The target is the phage integrase SAM-like domain-containing protein from Zunongwangia, and the sequence used here may be one domain of it: MKNGTQTFRMKYEQPNIGNNTISVIEGNAHDWFQKLEIIDFELLLYKSYLQDQNSGKVGCEKKAINSLISYICQHIEQNKFHLRTCLYYKNRVSKIRECDDMECEQIYMDAHSLFKKRLQDHFIKVKRLKHQIIAKTVAYSGIKID
The binder is a minibinder of 67 residues, and its starting sequence is: MIEEIAELLLKIKSSDDKEGVAEELIEKVKKEKDPGLRKALARQVDPFLLRKGVSYETRKKLRKIAE

Computed backbone of the complex, before any changes:
Amino acid sequence: MKNGTQTFRMKYEQPNIGNNTISVIEGNAHDWFQKLEIIDFELLLYKSYLQDQNSGKVGCEKKAINSLISYICQHIEQNKFHLRTCLYYKNRVSKIRECDDMECEQIYMDAHSLFKKRLQDHFIKVKRLKHQIIAKTVAYSGIKID
Amino acid sequence: MIEEIAELLLKIKSSDDKEGVAEELIEKVKKEKDPGLRKALARQVDPFLLRKGVSYETRKKLRKIAE
Repeated sequence: MKNGTQTFRMKYEQPNIGNNTISVIEGNAHDWFQKLEIIDFELLLYKSYLQDQNSGKVGCEKKAINSLISYICQHIEQNKFHLRTCLYYKNRVSKIRECDDMECEQIYMDAHSLFKKRLQDHFIKVKRLKHQIIAKTVAYSGIKID
Repeated sequence: MIEEIAELLLKIKSSDDKEGVAEELIEKVKKEKDPGLRKALARQVDPFLLRKGVSYETRKKLRKIAE
């Protein structure tokens, strides 16, 4: 009889640690999704801005800006992948509450750790791209791109 | 400034005063001195404000910059 001695009343008598842990995980997914939405906005902005600037240029300068635009597009696509994956994860993370055993819970916790690592790696790459954009543009008109 | 604009876009999602946040956001866009970046910002922001139900009169200011 699995959990027979710990029925519905266990939820009302349990420490909030289990619920707090799930809430933290759900909050992380929300925060990651919001950060990915910010990155999508920023990368599309940089792309649009550079495309407009490049329309009046020729030769080596145009080629260099086109290479940067292509690199931004690659990150836009990678970020869109993470947006889709993060949304999928967000929608599934509450199902931890439906787990009957530790193996089920561990599957979700392992997925969370892997996803966190993948997103952190992606965020580092985007930060590096932002530095490259600043370094290669003359957009120092008193405005910082952070 | 771009990060501040993005943060205001996130704030407007949950704000009780969407028009007030939108006005603050538009003022930040106006302060961008690079005309090309200012136009790009306006073009990026306008569709978001429309989806959040910001009034036409408020968005009109932004759409003029985007043109």
Every structure and every binding effect described here is a computed estimate, not a measurement, and would need experiments to confirm it.

The first variant is A40N, on helix 3 of the binder. It is predicted to be advantageous, a plain gain over the starting design. The old alanine has only a small methyl group to rest against Y49 of the target. The asparagine reaches S48 instead and forms a hydrogen bond to D52. A likely reason is polarity: this patch of the target offers polar and charged groups, and an amide can bond with them where a methyl cannot. The reference now carries N40.

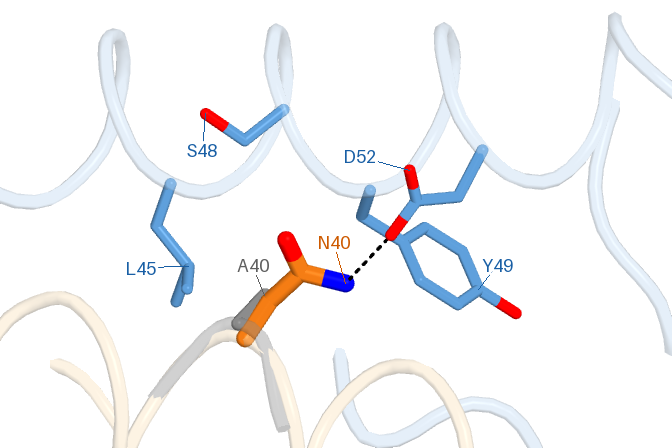
A40N in close-up, with the old side chain in gray, the new one in orange, and the target's L45, S48, Y49 and D52 in blue. Only one of the repeated predictions is pictured each time, with dashes for its possible hydrogen bonds; the discussion ignores those that don't recur across predictions.

The next variant joins two replacements, L9V on helix 1 + N40K on helix 3. The predicted loss is large, and the reference stays as it is. In the reference, L9 lies against the target's F41, and N40 has the contacts with S48 and D52 that we have just seen. For the variant, the prediction settles on no reliable placement, so there are no new contacts to read. Valine is smaller than leucine and could cover F41 less well, while lysine gives up the amide at position 40. Either change could be responsible, and the pair does not tell us which.

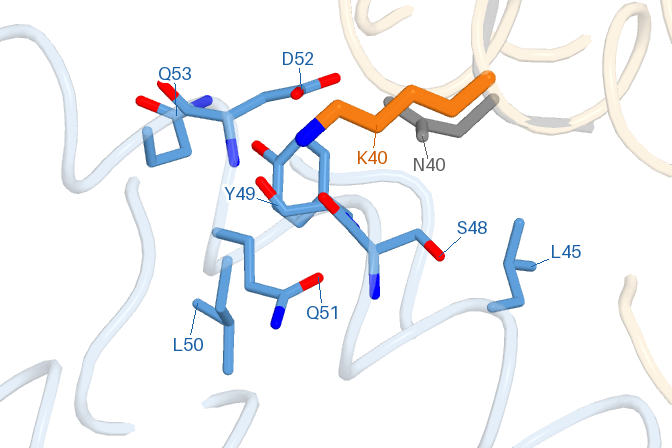
N40K in close-up, with the variant laid onto the earlier design's pose, near the target's S48, Y49 and D52.

Now to the start of helix 1, with E3D. This one is expected to hurt, by a plain margin. E3 of the binder sits near E42 of the target, two negative charges side by side. Shortening the side chain to aspartate keeps the negative charge and moves it to new neighbors: D3 touches K144, but it also lies close to D146, another acid. The probable trouble is that one repulsion has been exchanged for another. The reference keeps E3.

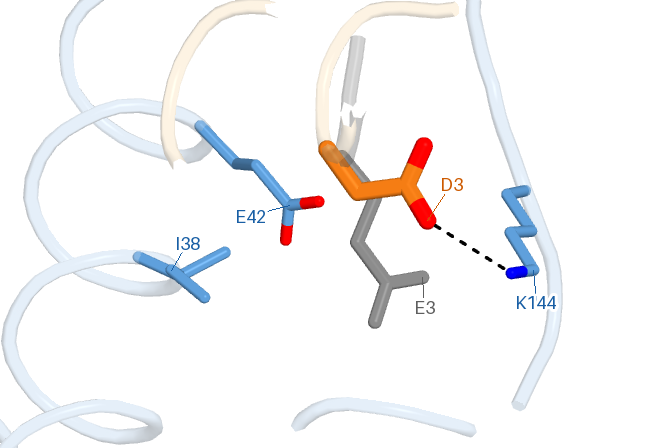
E3D in close-up, with the target's I38, E42 and K144.

The same position is tried again with the opposite charge, E3R. This replacement is predicted to be advantageous, again a plain gain. R3 now lies against E42, so an acid facing an acid becomes a base facing an acid, and that is the simplest reading of the gain. It is not free of cost, because R3 also comes near K130, a like charge. The whole binder shifts a little as well: I2 picks up I145 and D146 while leaving F41, and I5 moves from F41 to L45. Some of the benefit may come from that shift. R3 joins N40 in the reference.

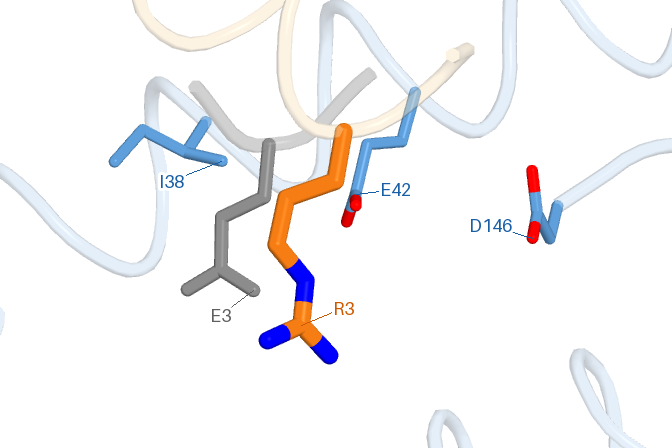
E3R in close-up, with the target's I38, E42 and D146.

L37G comes next, on helix 3. The predicted loss is large. L37 of the reference covers Y49 and I145 of the target, and glycine, with no side chain, leaves only a faint touch on Y49. The damage spreads, since I2 loses I145 and D146, and A6 loses E42. The loss of a large nonpolar side chain is probably the main reason, though glycine can also loosen a helix. The reference keeps L37.

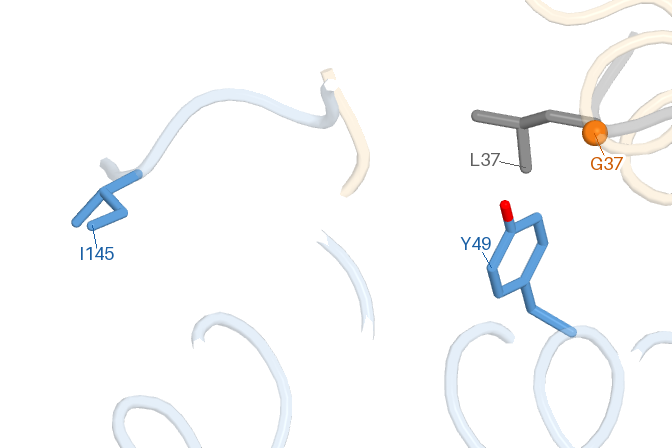
L37G in close-up, with the target's Y49 and I145.

The following variant pairs I5M on helix 1 + L37I on helix 3. It is predicted to be strongly damaging. The new M5 touches both F41 and L45, where I5 had only L45, so that position does not look poorer. I37 keeps Y49 but trades I145 for D52, and its backbone hydrogen-bonds to D52. The binder shifts, and I2 loses I145 and D146. Putting a nonpolar side chain beside an acid in place of an isoleucine is a plausible weakness, but the two replacements are not separated here. The reference is unchanged.

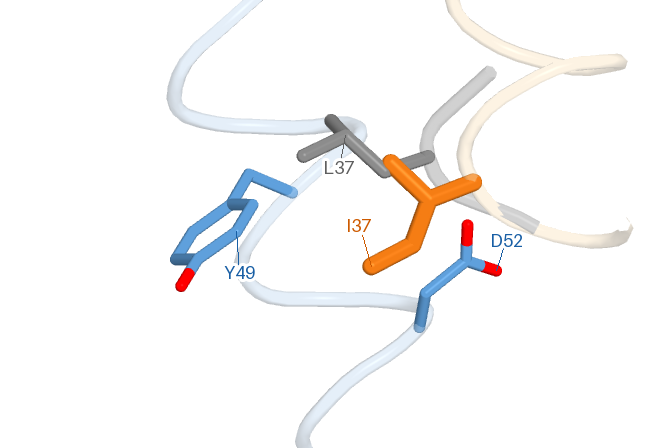
L37I in close-up, with the old binder laid onto the new pose, near the target's Y49 and D52.

L41I is a gentle swap on helix 3, one nonpolar side chain for another of the same size. Even so, a plain loss is predicted. L41 makes only light contact with the target's L45, and I41 makes none that lasts. N40 gains a hydrogen bond to the backbone of Y49, but A6 lets go of E42 and K13 lets go of F41. So little changes at position 41 itself that the contacts only partly account for the result. The reference keeps L41.

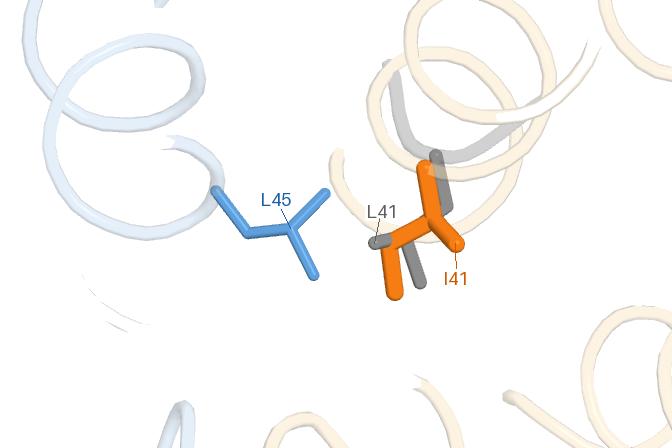
L41I in close-up, with the target's L45.

On helix 1, L10F puts an aromatic ring where a leucine was. This is expected to hurt, plainly rather than severely. L10 rests on Q34, E37 and I38 of the target, and F10 keeps E37 and I38 but loses Q34. The pose shifts, and although R3 gains a salt bridge with D146, I2 loses both I145 and D146, and I5 loses L45. The ring's greater bulk may be what pushes the helix off its earlier seat. L10 stays in the reference.

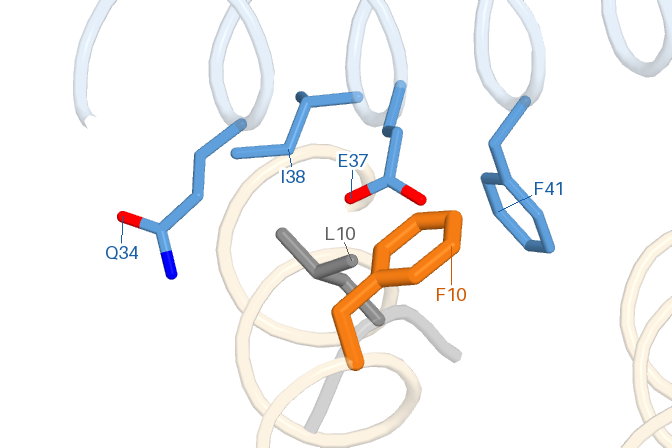
L10F in close-up, with the target's Q34, E37, I38 and F41.

Two neighbors on helix 1 change together in I2V + I5W. The outcome is a large predicted loss. In the reference, I2 is a busy residue: it touches E42, L45, Y46, I145 and D146, and its backbone bonds to the backbone of D146. I5 sits on L45. The variant has no trustworthy pose, so what V2 and W5 would touch is unknown. One replacement removes bulk and the other adds a great deal, so the fit could fail either way. The reference stands.

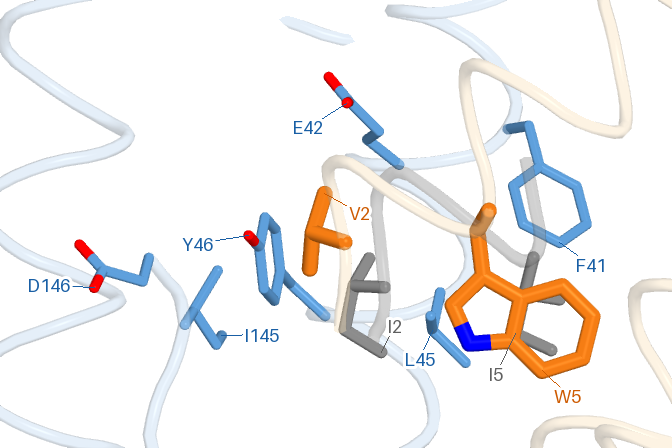
I2V + I5W in close-up, with the target's F41, E42, L45, Y46, I145 and D146.

I2L + K13W also changes helix 1 twice, once near its start and once further along. It is predicted to be damaging, and by a wide margin. L2 keeps L45 and finds I143, but gives up E42, Y46, I145 and D146. K13 of the reference has a salt bridge with E37 and also lies along F41. W13 covers F33, Q34 and E37, yet it has no charge with which to answer E37. Losing that charge pair is a reasonable suspect, as is the poorer footing of residue 2, and the variant cannot choose between them. Neither change is carried forward.

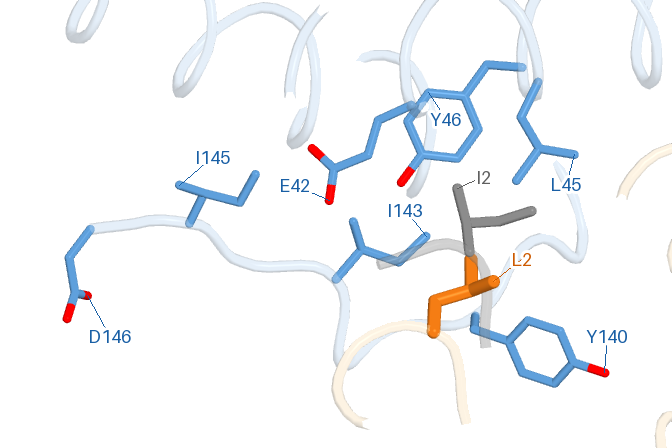
I2L in close-up, with the target's E42, L45, Y46, Y140, I143, I145 and D146.

The next pair is I5F + A6L, side by side on helix 1. A plain loss is predicted. F5 moves onto F41 and leaves L45, while L6 holds E42 but leaves F41. The binder settles in a different pose, so comparing contact with contact is only a rough guide. Both replacements add size, and the likeliest reading is that this stretch of the helix lies too close to the target to take it. The reference keeps I5 and A6.

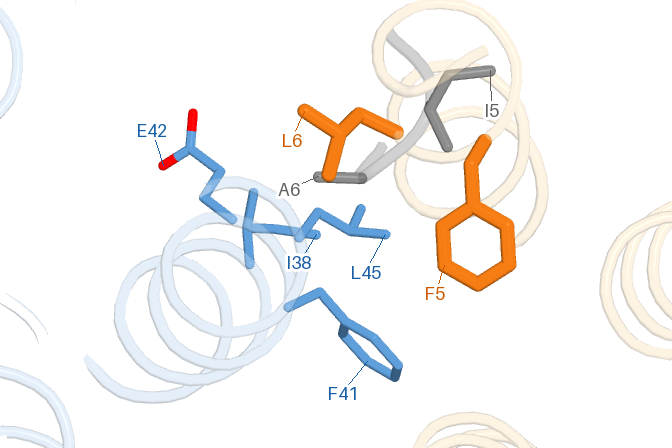
I5F + A6L in close-up, with the target's I38, F41, E42 and L45.

R3K + Q44V touches both helices that face the target. It is expected to hurt, by a plain amount. K3 keeps the positive charge of R3 but loses E42, and only grazes D146. At position 44, the glutamine rests on L45 and S48 and hydrogen-bonds to S48. V44 covers F41, L44 and L45 instead, and its side chain cannot hydrogen-bond at all. The lost polar contact may matter, but so may the lost hold on E42, and the two are not tested apart. The reference is unchanged.

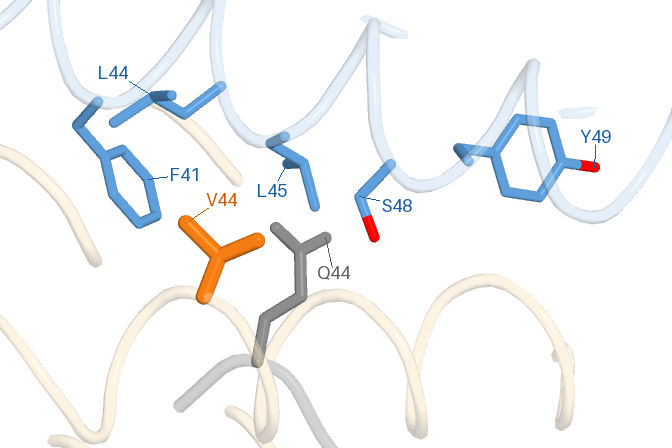
Q44V in close-up, with the target's F41, L44, L45, S48 and Y49.

E7L replaces an acid on helix 1 with a nonpolar residue. The effect is predicted to be neutral: the variant comes out level with the reference. E7 lies against I38 of the target, and L7 does the same. I2 loses its touch on D146, with no clear cost. The charge at position 7 has no partner on the target, which may be why it can go without harm. A level result is no reason to switch, so E7 stays.

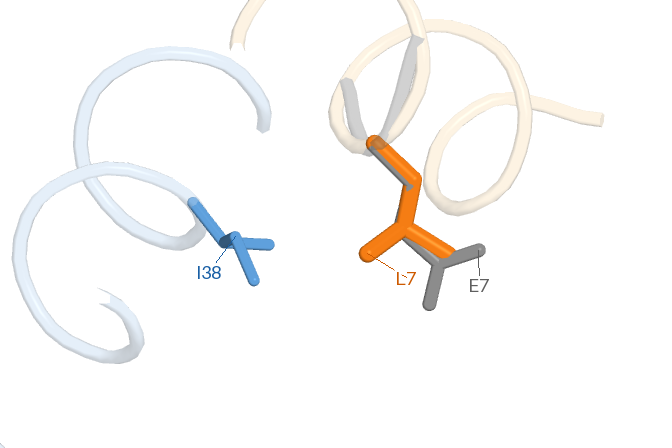
E7L in close-up, with the target's I38.

A6V adds just two carbons to helix 1. It is predicted to be damaging, a plain loss. A6 sits on F41 and E42, whereas V6 sits on I38 and E42. The pose shifts, and the price shows up at I2, which loses E42, Y46 and D146, even as I5, L9 and L41 gain contacts. The small alanine probably lets the helix lie close, and a larger side chain pushes it out of place. The reference keeps A6.

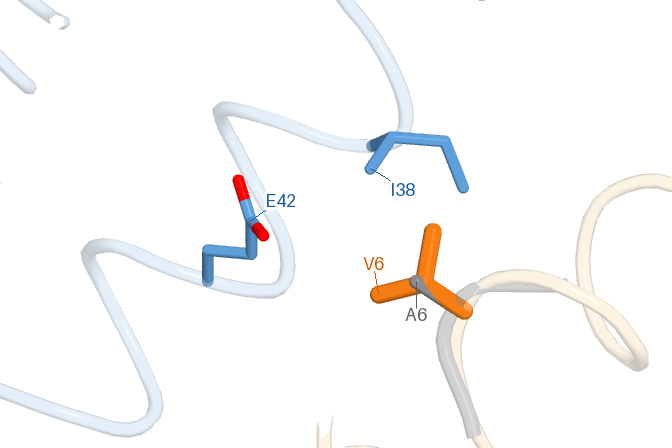
A6V in close-up, with the old binder laid onto the new pose, near the target's I38 and E42.

L10E + L41K turns two nonpolar residues into charged ones, on helix 1 and helix 3. The predicted loss is large. L10 had Q34, E37 and I38 beneath it, and L41 had its light contact with L45. The variant gives no dependable pose, so its contacts cannot be read. An acid at position 10 would face E37, a like charge, which is a fair reason for concern, but L41K may contribute just as much. Both leucines remain.

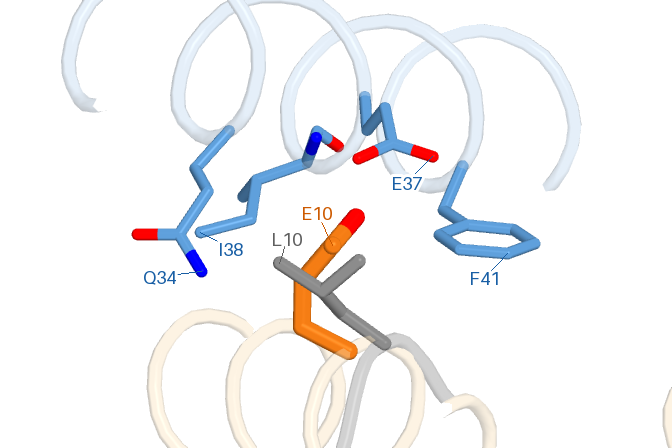
L10E in close-up, with the variant laid onto the earlier design's pose, near the target's Q34, E37, I38 and F41.

E24K lies on helix 2, away from the target. It is nevertheless expected to hurt, and badly. Neither E24 nor K24 has a lasting contact with the target. What does change is at helix 1, where I2 gives up I145 and D146 for F41, and I5 trades L45 for F41. How a charge reversal at this distance would cause that, the contacts do not explain. E24 stays.

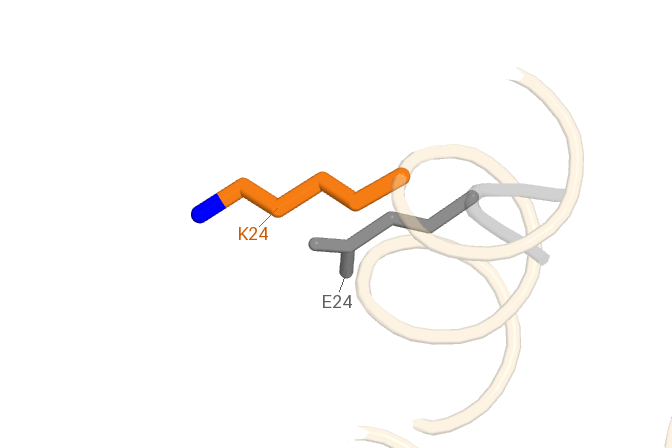
E24K in close-up, with no target residue close enough to be drawn.

E67Q alters the binder's last residue, in a loop. It is predicted to be tolerated, with no real change. Neither the acid nor the amide has a steady contact with the target, so a neutral result is what one would expect. The reference keeps E67.

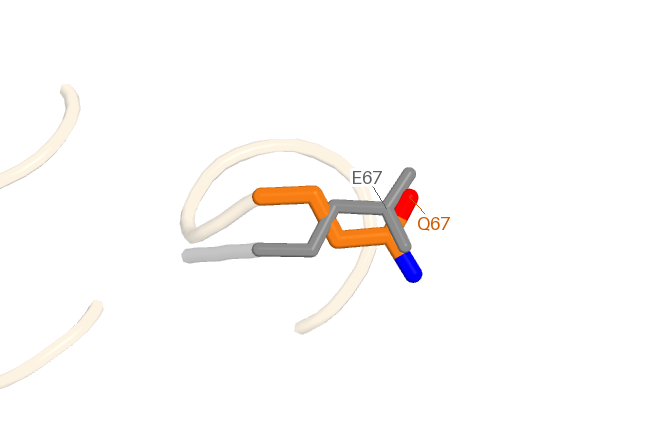
E67Q in close-up, with no target residue close enough to be drawn.

L10V + Q44T trims one side chain on each of the two facing helices. It is predicted to be advantageous, a plain gain. V10 gives up Q34 but keeps E37 and I38 and adds F41. T44 does what Q44 did, lying against L45 and S48 and hydrogen-bonding to S48. Nearby, N40 exchanges its hydrogen bond to D52 for one to the backbone of Y49, and A6 gains I38. Smaller side chains may let the helices sit better, but the gain belongs to the pair, since neither replacement is tested alone. Both enter the reference.

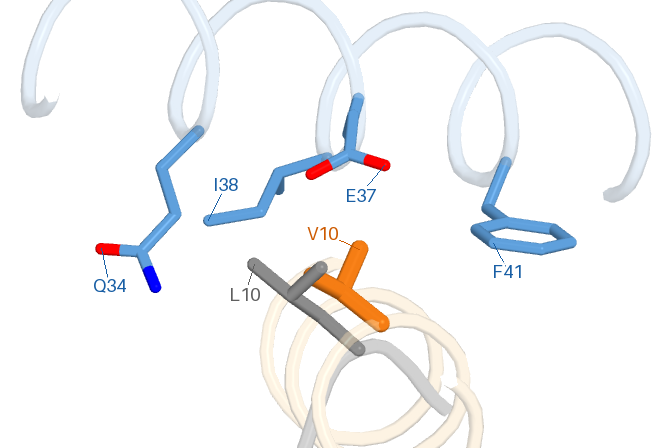
L10V in close-up, with the target's Q34, E37, I38 and F41.

M1Y + I2M changes the first two residues of the binder. A large loss is predicted. M1 has a hydrogen bond from its backbone to the backbone of D146, and Y1 is left with only a slight touch there. I2 covers E42, L45, Y46 and I145, while M2 keeps just L45 and Y46. R3 also loses I38, and K13 loses F41. The thinner contact at this end fits the loss, though it cannot be assigned to one residue. Neither replacement is kept.

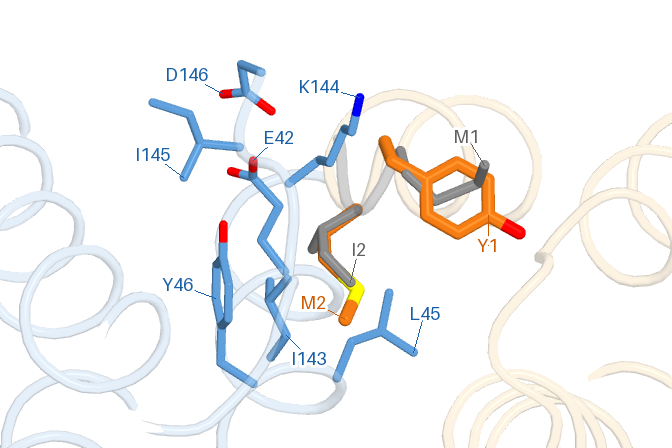
M1Y + I2M in close-up, with the target's E42, L45, Y46, I143, K144, I145 and D146.

The best design overall is therefore the starting one with E3R + L10V + A40N + Q44T, and it is predicted to be far better than the start: MIREIAELLVKIKSSDDKEGVAEELIEKVKKEKDPGLRKNLARTVDPFLLRKGVSYETRKKLRKIAE

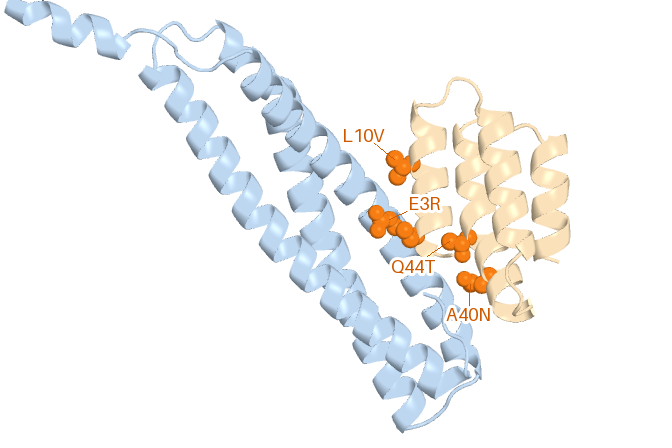
The whole final complex, with the target in pale blue, the binder in pale orange, and the side chains that differ from the start as orange spheres.

So what does this target want from a binder? The predictions favor two helices laid over a nonpolar strip, F41, L45 and I38, with Y49 and I145 at its edges and acids scattered around it.

On helix 1, position 2 seems to want isoleucine, which reaches L45, Y46 and I145. Valine, leucine and methionine all come with large predicted losses, though always beside a second replacement. Position 5 also favors isoleucine, with the same caution. Position 6 should stay small: valine alone is expected to hurt. Position 10 wants a modest nonpolar side chain. Phenylalanine is predicted to be worse, and valine appears in a winning pair. Position 9 is best left as leucine over F41, although its only test is a joint one.

Charge matters around the rim. At position 3, arginine beside E42 is favored over either acid, and lysine is no proven substitute. K13 pairs with E37 and is worth keeping.

On helix 3, L37 is the clearest anchor, since glycine there is predicted to cost a great deal. Position 40 rewards asparagine, which can hydrogen-bond around S48, Y49 and D52. Position 44 suits a side chain that does the same with S48, and threonine manages it in the final design.

What to avoid, then, is extra bulk where helix 1 lies close, acids facing the target's acids, and lost nonpolar cover at position 37. Positions 7 and 67 look forgiving. Position 24 is a reminder that a residue far from the target can still matter in the predictions, for reasons the contacts do not show.